Scientist: The most distinctive residue of this site is an exposed lysine in a loop, with an aspartate right beside it. The target is a DUF5666 domain-containing protein from Burkholderia, and the binder is an 87-residue minibinder. Here are both chains.
Target sequence: MSAAHADTAIKDGYSTDAEVVEISQTGVTLNQVPLMRIVLRVDDRGGQREVTIRQYVDLGNMPRAGERVRVVVDKSDPKRVTYMGLAPRKP
Starting binder sequence: SNVVRLPNGSTVLLDIEKFKRRAREIIREMLRRGKISRRTARMLLSMVDKVKSVKDISRILRKLKRKGKYEEAALIYSALQEVLASQ

Predicted structure:
């Protein structure tokens, strides 16, 4: 149960961009850092796909719905995604 | 403080030593599999050795992401998630 909740570790991934479709609090916090539920539309070679993740997100790095973000995607399980931060703006 | 508050009102302390052990295991496994370089493994292990609290873990993640080392940050975050799930 808890193992399925925490998702397997992303040990071998690649970075790409995504859009935040939806974000909400789960009610769990770690040292005042909330565990967020985030629905992401991830850019993939064959188009876009939606994934839902649960991830602790620091308040200073909190994304909003509609924002472009950078993520890491597991090479062997495309449903395993980790949010990294807002996508860099062009210089 | 390393406290996790669950939706049911209960709390769990993050076991920092368990996090460090798991992070080292993951890093060494990736090195053995040739997925990260020896230089990268040494860097990550050095960062993990210095961890004393959740704040240190957050600092590592910010530093790695600022340097564009997203895949490395994902390894550290994965160790955190695994330990929290096991508690």
């Amino acid at each position: 149960m808890s193992a399925a909740h925490a998702d397997t570790a992303i040990k071998d991934g690649y970075s790409t961009d995504a859009e935040v479709v939806e974000i909400s609090q789960t009610g769990v916090t770690l040292n005042q850092v909330p565990l967020m539920r985030i629905v992401l539309r991830v850019d993939d070679r064959g188009g876009q796909r939606e994934v839902t993740i649960r991830q602790y997100v620091d308040l200073g790095n909190m994304p909003r719905a509609g924002e472009r973000v950078r993520v890491v995607v597991d090479k062997s399980d495309p449903k395993r995604v980790t949010y990294m931060g807002l996508a860099p703006r062009k210089p | 403080s390393n406290v996790v508050r669950l939706p049911n009102g209960s709390t769990v302390l993050l076991d920092i030593e368990k996090f460090k052990r798991r992070a080292r295991e993951i890093i060494r496994e990736m090195l053995r599999r040739g997925k990260i370089s020896r230089r990268t493994a040494r860097m990550l292990l050095s960062m993990v050795d210095k961890v004393k609290s959740v704040k240190d873990i957050s600092r590592i993640l910010r530093k790695l992401k600022r340097k564009g080392k997203y895949e490395e940050a994902a390894l550290i975050y994965s160790a955190l998630q695994e330990v929290l799930a096991s508690q």

Colleague: That lysine is K11, and its neighbor is D12. In the starting model, the binder's E29 forms a salt bridge with K11 while K35 pairs with D12. Nearby, the target offers a greasy patch around L30, V33 and Y56. Every structure here is a model, and every effect on binding is a computed interface score; nothing was measured.

Scientist: I'll call the best design so far the reference. The first round is M30->Q + S58->F + L75->M. M30 and L75 lie against the target's K11, and S58, on helix 3, has no steady contact. How does it fare?

Colleague: Computed binding goes up by a large margin, so all three replacements enter the reference. F58 now reaches the target's L30, V33 and Y56, where S58 touched nothing. Q30 keeps only a light touch on I10 and K11, and M75 loses steady contact. A large aromatic side chain plausibly suits that greasy patch, but the round doesn't separate the three.

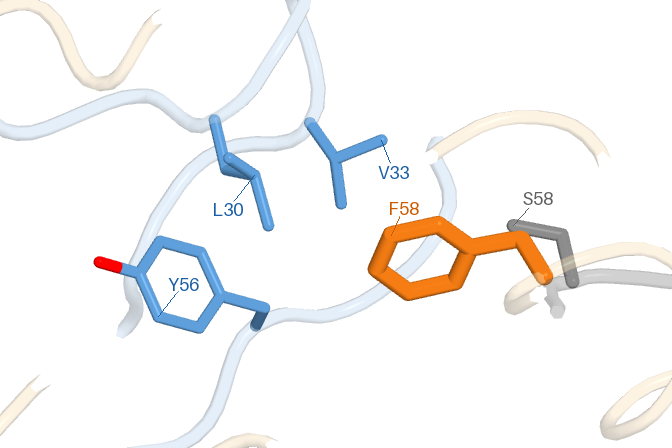
Close-up of S58->F near the target's L30, V33 and Y56, with the old side chain in gray, the new one in orange and the target in blue. Dashes in these pictures mark polar contacts in a single prediction; the description keeps to bonds found in a majority of the models.

Scientist: Next is N2->Q + Y77->R + Q81->E. In the reference, Y77 lies against the target's Q55, T82 and M84, the Q81 side chain hydrogen-bonds to the backbone of R54, and N2 is idle. What changes?

Colleague: This version is predicted to bind much more weakly, and the reference stays. The model can't place it reliably, so its new contacts can't be read. One possible reason is that R77 brings a charge to a spot where an aromatic ring had been resting on the target.

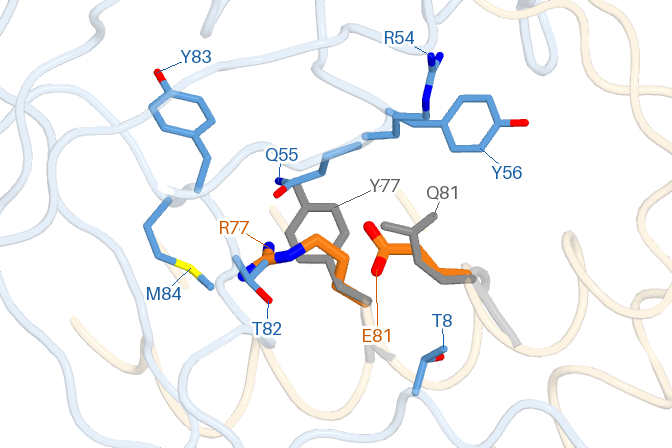
Y77->R and Q81->E, with the variant laid onto the earlier design's pose, near the target's T8, R54, Q55, Y56, T82, Y83 and M84.

Scientist: Q30->E comes alone, on helix 1 near the target's K11 and D12. Does a negative charge matter there?

Colleague: Hardly; by the model, binding is about level, and the reference keeps Q30. E30 rests against K11 but also comes close to D12, which carries the same charge. Attraction to one and repulsion from the other may roughly cancel.

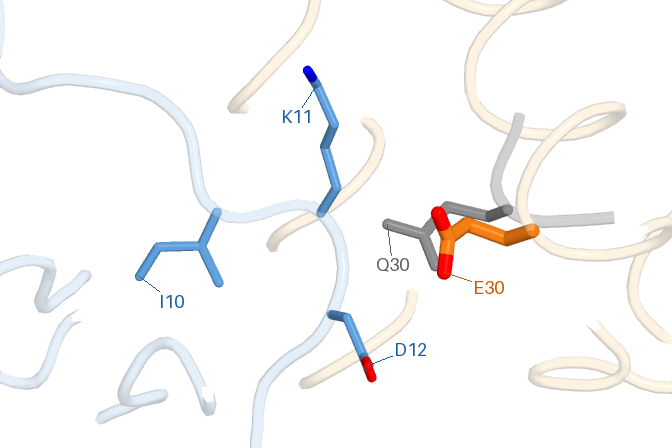
Close-up of Q30->E with the target's I10, K11 and D12.

Scientist: Now R5->A + F58->D + K65->E. R5 pairs backbone to backbone with the target's T29, F58 covers the greasy patch, and K65 lies on M84 and hydrogen-bonds to its backbone. What is the result?

Colleague: It is computed to be strongly unfavorable, so nothing is carried forward. The binder settles in a different pose. There, E65 gains a salt bridge with the target's R70 and a hydrogen bond to S15, but A5 and D58 have no steady contact. A charged D58 is a poor match for greasy neighbors, which may contribute; the round can't single it out.

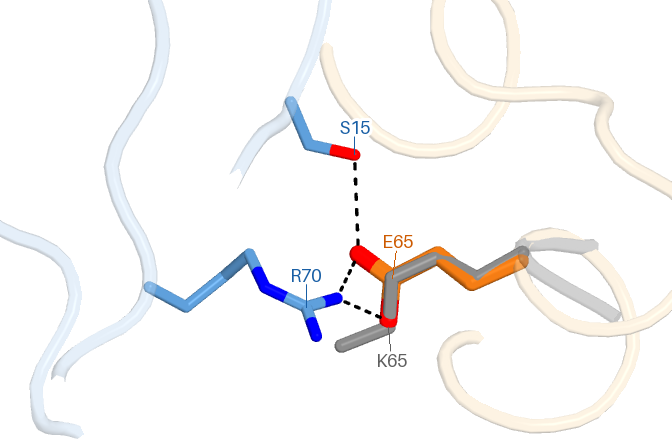
Close-up of K65->E, with the old binder laid onto the new pose, near the target's S15 and R70.

Scientist: And R5->K + F58->S + E71->M? E71 sits on helix 4, against the target's G13 and Y14, with its side chain hydrogen-bonded to the backbone of S15.

Colleague: The trio is far less likely to bind, by the model, and the reference holds. Again the pose is too uncertain to compare contacts. S58 is small and polar where F58 was large and greasy, and M71 can't replace the hydrogen bond of E71. Either loss could matter.

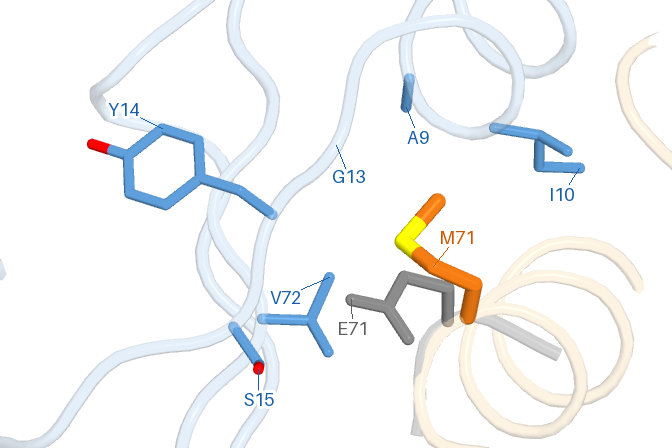
Close-up of E71->M with the target's A9, I10, G13, Y14, S15 and V72.

Scientist: Y70->H is a single replacement on helix 4. Y70 touches the target's S15, R70 and M84. What does histidine do?

Colleague: It is expected to reduce affinity sharply, and Y70 stays. H70 keeps only M84, and the binder's K65 loses its hydrogen bond to the M84 backbone. The smaller, more polar ring probably covers this surface less well. With only one edit, the drop belongs to this position.

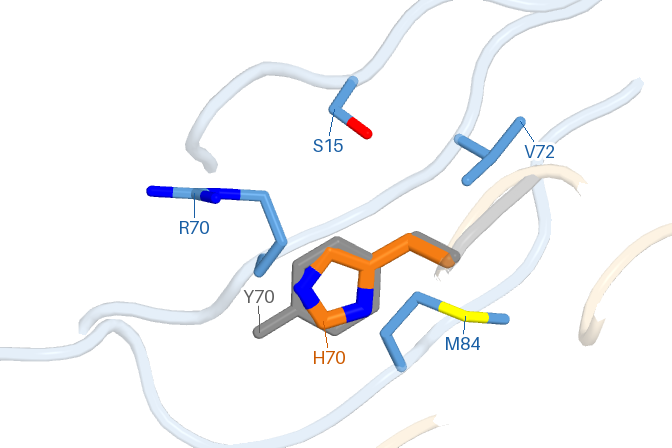
Close-up of Y70->H with the target's S15, R70, V72 and M84.

Scientist: Then S78->K + L80->K, also on helix 4. S78 sits on the target's A9, and L80 on L30.

Colleague: Computed binding goes down, again by a lot, so the reference is unchanged. The model doesn't settle on a trustworthy placement. Two added positive charges, one replacing a greasy side chain beside L30, are a likely burden, though their shares can't be divided.

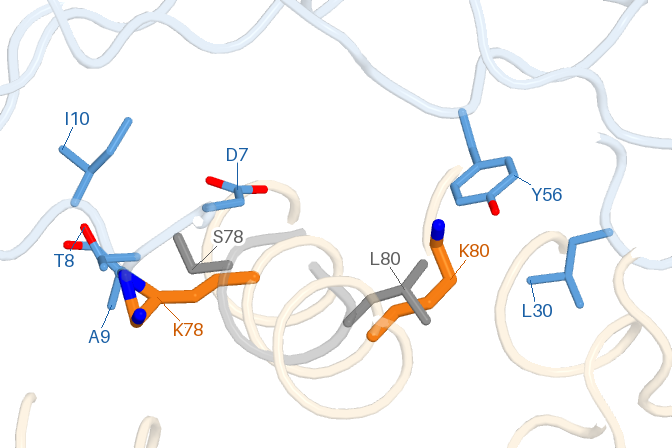
Close-up of S78->K and L80->K with the target's D7, T8, A9, I10, L30 and Y56.

Scientist: What about R62->K + E82->K? R62 has a salt bridge with the target's D58. The E82 side chain hydrogen-bonds to the backbone of T8, but lies near the like-charged D7.

Colleague: The pair is predicted to bind more weakly, a plain loss rather than a collapse, and isn't kept. K62 has no steady contact despite keeping the positive charge, and K82 only grazes D7. The binder's R22 also loses its salt bridge with D7. Fewer polar links may explain the drop.

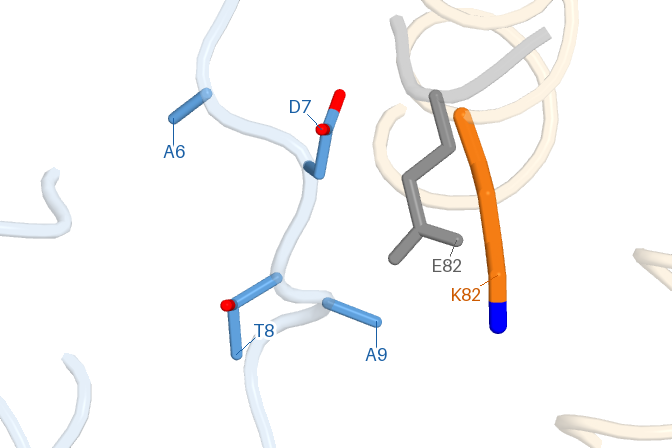
Close-up of E82->K with the target's A6, D7, T8 and A9.

Scientist: R5->K + V12->F involves two strands. R5 pairs with the target's T29 through its backbone, and V12 has no steady contact. What happens?

Colleague: This one is computed to be favorable, a clear gain, and both replacements join the reference. K5 keeps the backbone pairing. F12 now meets the target's A4, as does the binder's L6. The larger greasy side chain at 12 is a reasonable explanation, though the pair was scored together.

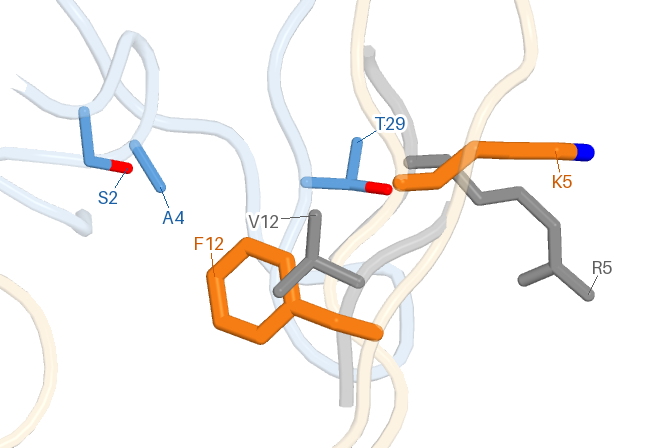
Close-up of R5->K and V12->F with the target's S2, A4 and T29.

Scientist: Next, L14->Y + E71->D. The binder's L14 brushes the target's L30, while E71 contacts Y14 and the S15 backbone.

Colleague: By the model, it is less likely to bind, and the reference stands. The new tyrosine at 14 does gain a firmer contact with L30. D71, however, loses the hydrogen bond to S15 and only grazes G13 and V72. Its shorter side chain may not reach as well.

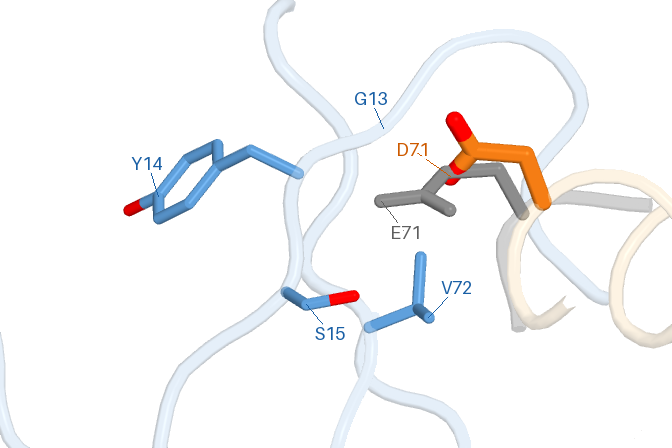
Close-up of E71->D with the target's G13, Y14, S15 and V72.

Scientist: F12->V + Q30->E + Y70->F follows. It restores the original valine at 12 and removes only the hydroxyl from Y70. Where does it land?

Colleague: Much lower: it is expected to reduce affinity strongly, and none of it is kept. V12 loses the target's A4, and E30 sits near the like-charged D12. F70 still touches S15, R70 and M84, so the listed contacts don't show what losing the hydroxyl costs. Q30->E alone was neutral on an earlier reference, but this round can't assign the blame.

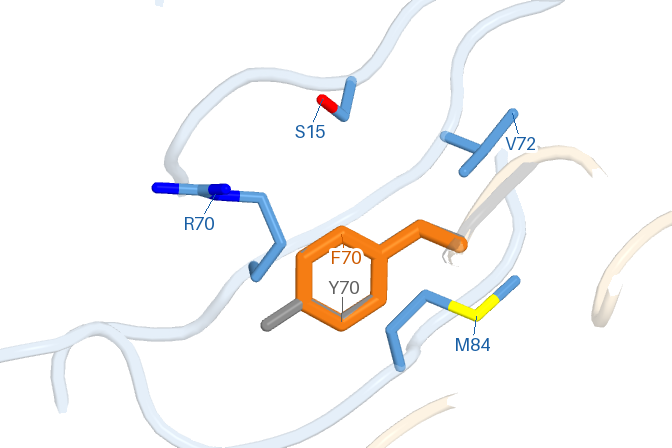
Close-up of Y70->F with the target's S15, R70, V72 and M84.

Scientist: How about K5->R + F58->L + M75->I?

Colleague: Computed binding goes down plainly, and the reference remains. R5 keeps the backbone pairing with the target's T29, and I75 touches I10 and K11 as faintly as M75 did. L58 is the visible difference: it grazes V33 and loses L30 and Y56. Leucine is greasy but smaller than phenylalanine, which may leave the patch less covered.

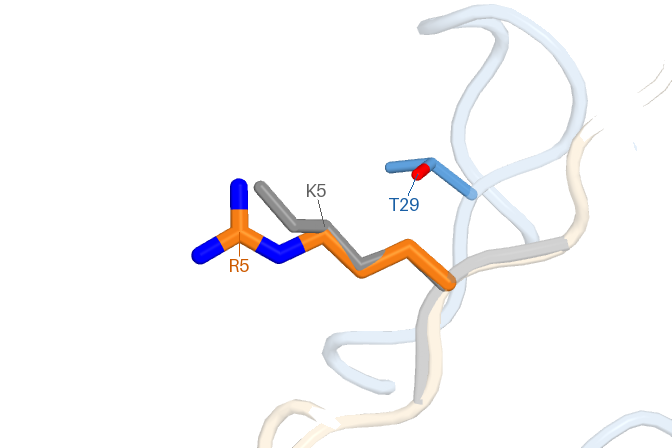
Close-up of K5->R with the target's T29.

Scientist: Y77->M is tried by itself. Y77 lies on the target's T82 and M84. Does the ring matter?

Colleague: Not noticeably; the predicted affinity holds steady, and the reference keeps Y77. M77 touches Q55 and T82, so one sizable, uncharged side chain seems to stand in for another. A few contacts elsewhere disappear without a visible cost.

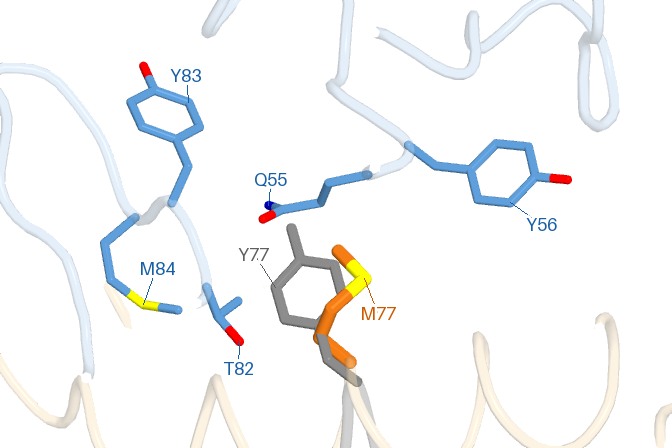
Close-up of Y77->M with the target's Q55, Y56, T82, Y83 and M84.

Scientist: V54->W + A74->L enlarges two side chains. V54 touches the target's L30 and N31, and A74 touches V72.

Colleague: The larger pair is predicted to bind far more weakly, so it is dropped. W54 adds V33, and L74 trades V72 for I10, T82 and M84. Elsewhere, K35 loses D12 and Y70 loses S15. Extra bulk may disturb the fit, even though the edited positions gain contacts.

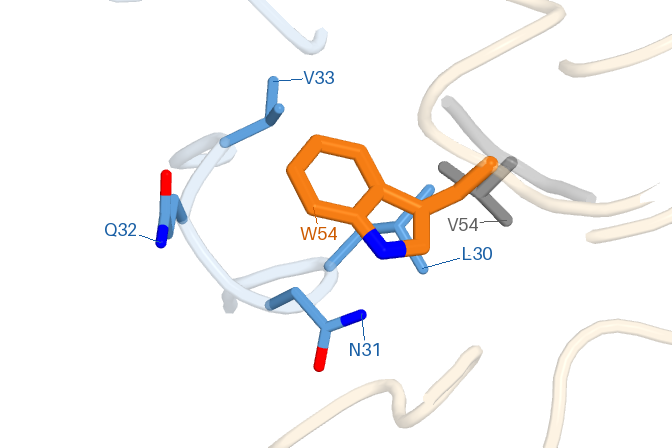
Close-up of V54->W with the target's L30, N31, Q32 and V33.

Scientist: P7->D is next, in a loop against the target's G27 and V28.

Colleague: No real change is computed, and P7 stays in the reference. D7 keeps G27 and gives up V28. This edge seems able to accept a charged side chain.

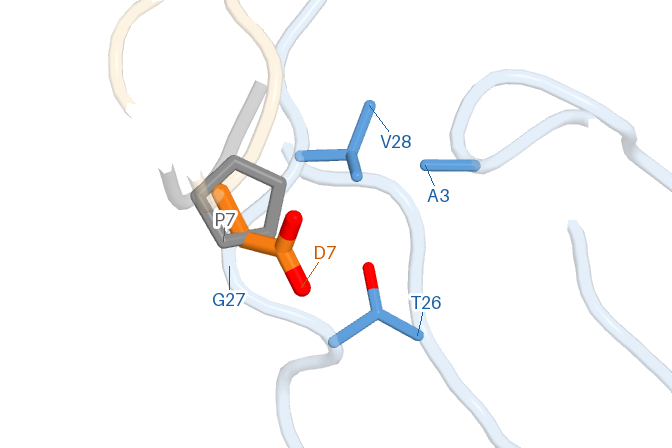
Close-up of P7->D with the target's A3, T26, G27 and V28.

Scientist: And P7->F + R62->E + A85->S? R62 pairs with the target's D58, and A85 touches H5.

Colleague: Overall it comes out even, by the model, and isn't adopted. F7 keeps G27, E62 loses the salt bridge and grazes N61, and S85 lets go of H5. The binder's R33 gains a side-chain hydrogen bond to the K11 backbone, which may help offset the losses.

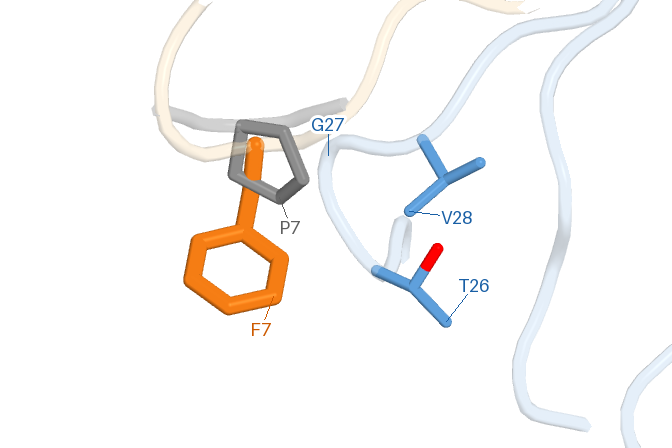
Close-up of P7->F with the target's T26, G27 and V28.

Scientist: L80->V trims a helix 4 side chain that lies on the target's L30. What does that do?

Colleague: It is expected to enhance affinity, clearly though not hugely, and V80 enters the reference. V80 only skims L30, but the binder's L14 now covers it, and the Y77 side chain hydrogen-bonds to the Y56 backbone. The smaller side chain may give its neighbors room.

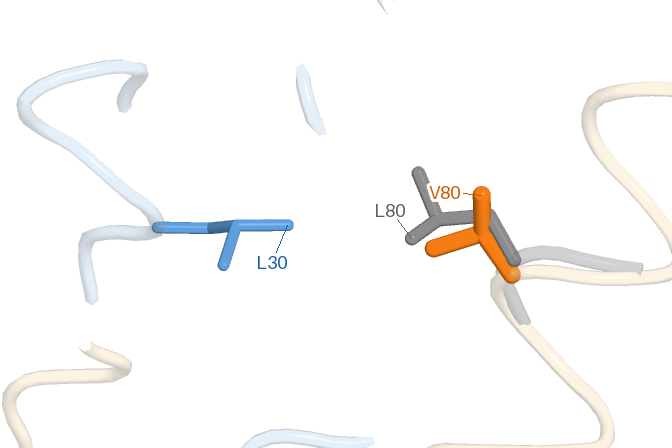
Close-up of L80->V with the target's L30.

Scientist: So which design ends up on top?

Colleague: That last one, with R5->K, V12->F, M30->Q, S58->F, L75->M and L80->V relative to the start. Its predicted gain over the start is large.
Final binder sequence: SNVVKLPNGSTFLLDIEKFKRRAREIIREQLRRGKISRRTARMLLSMVDKVKSVKDIFRILRKLKRKGKYEEAAMIYSAVQEVLASQ

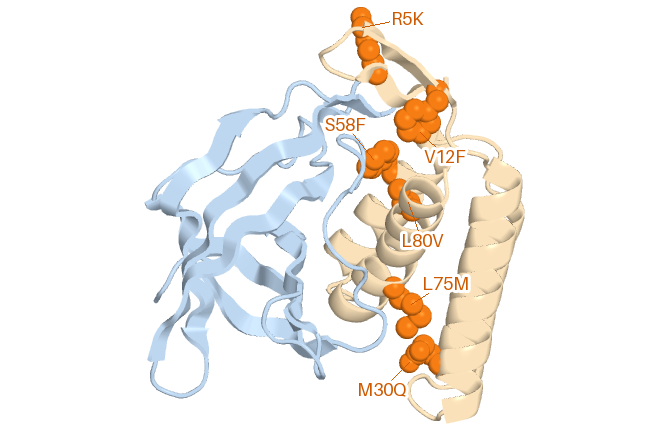
The whole final complex, with the target in pale blue, the binder in pale orange and the side chains that differ from the start as orange spheres.

Scientist: What does this target want from a binder?

Colleague: The predictions favor a large aromatic side chain at 58, over the target's L30, V33 and Y56. D, S and L there all sat in losing groups, so the case is consistent but not isolated. Position 70 wants tyrosine: histidine alone fell sharply, and phenylalanine fell in company. Position 71 seems to want glutamate, whose side chain reaches the S15 backbone; M and D both appeared in weaker groups.

At 80, a small greasy valine beats leucine, while lysine fell as part of a pair. F12 looks helpful beside A4, with the same caution about grouped edits. At 5, K and R both keep the backbone pairing with T29. Position 77 accepts Y or M, but arginine sat in a failing trio. Positions 7 and 30 look tolerant.

Avoid putting charges against the greasy patch, and be wary of adding bulk at 54 and 74 together. Keep K35 near D12, and treat R62's link to D58 as useful but unproven: lysine there fell in a pair, yet glutamate sat in a neutral trio. More contacts at an edited position don't guarantee a better prediction.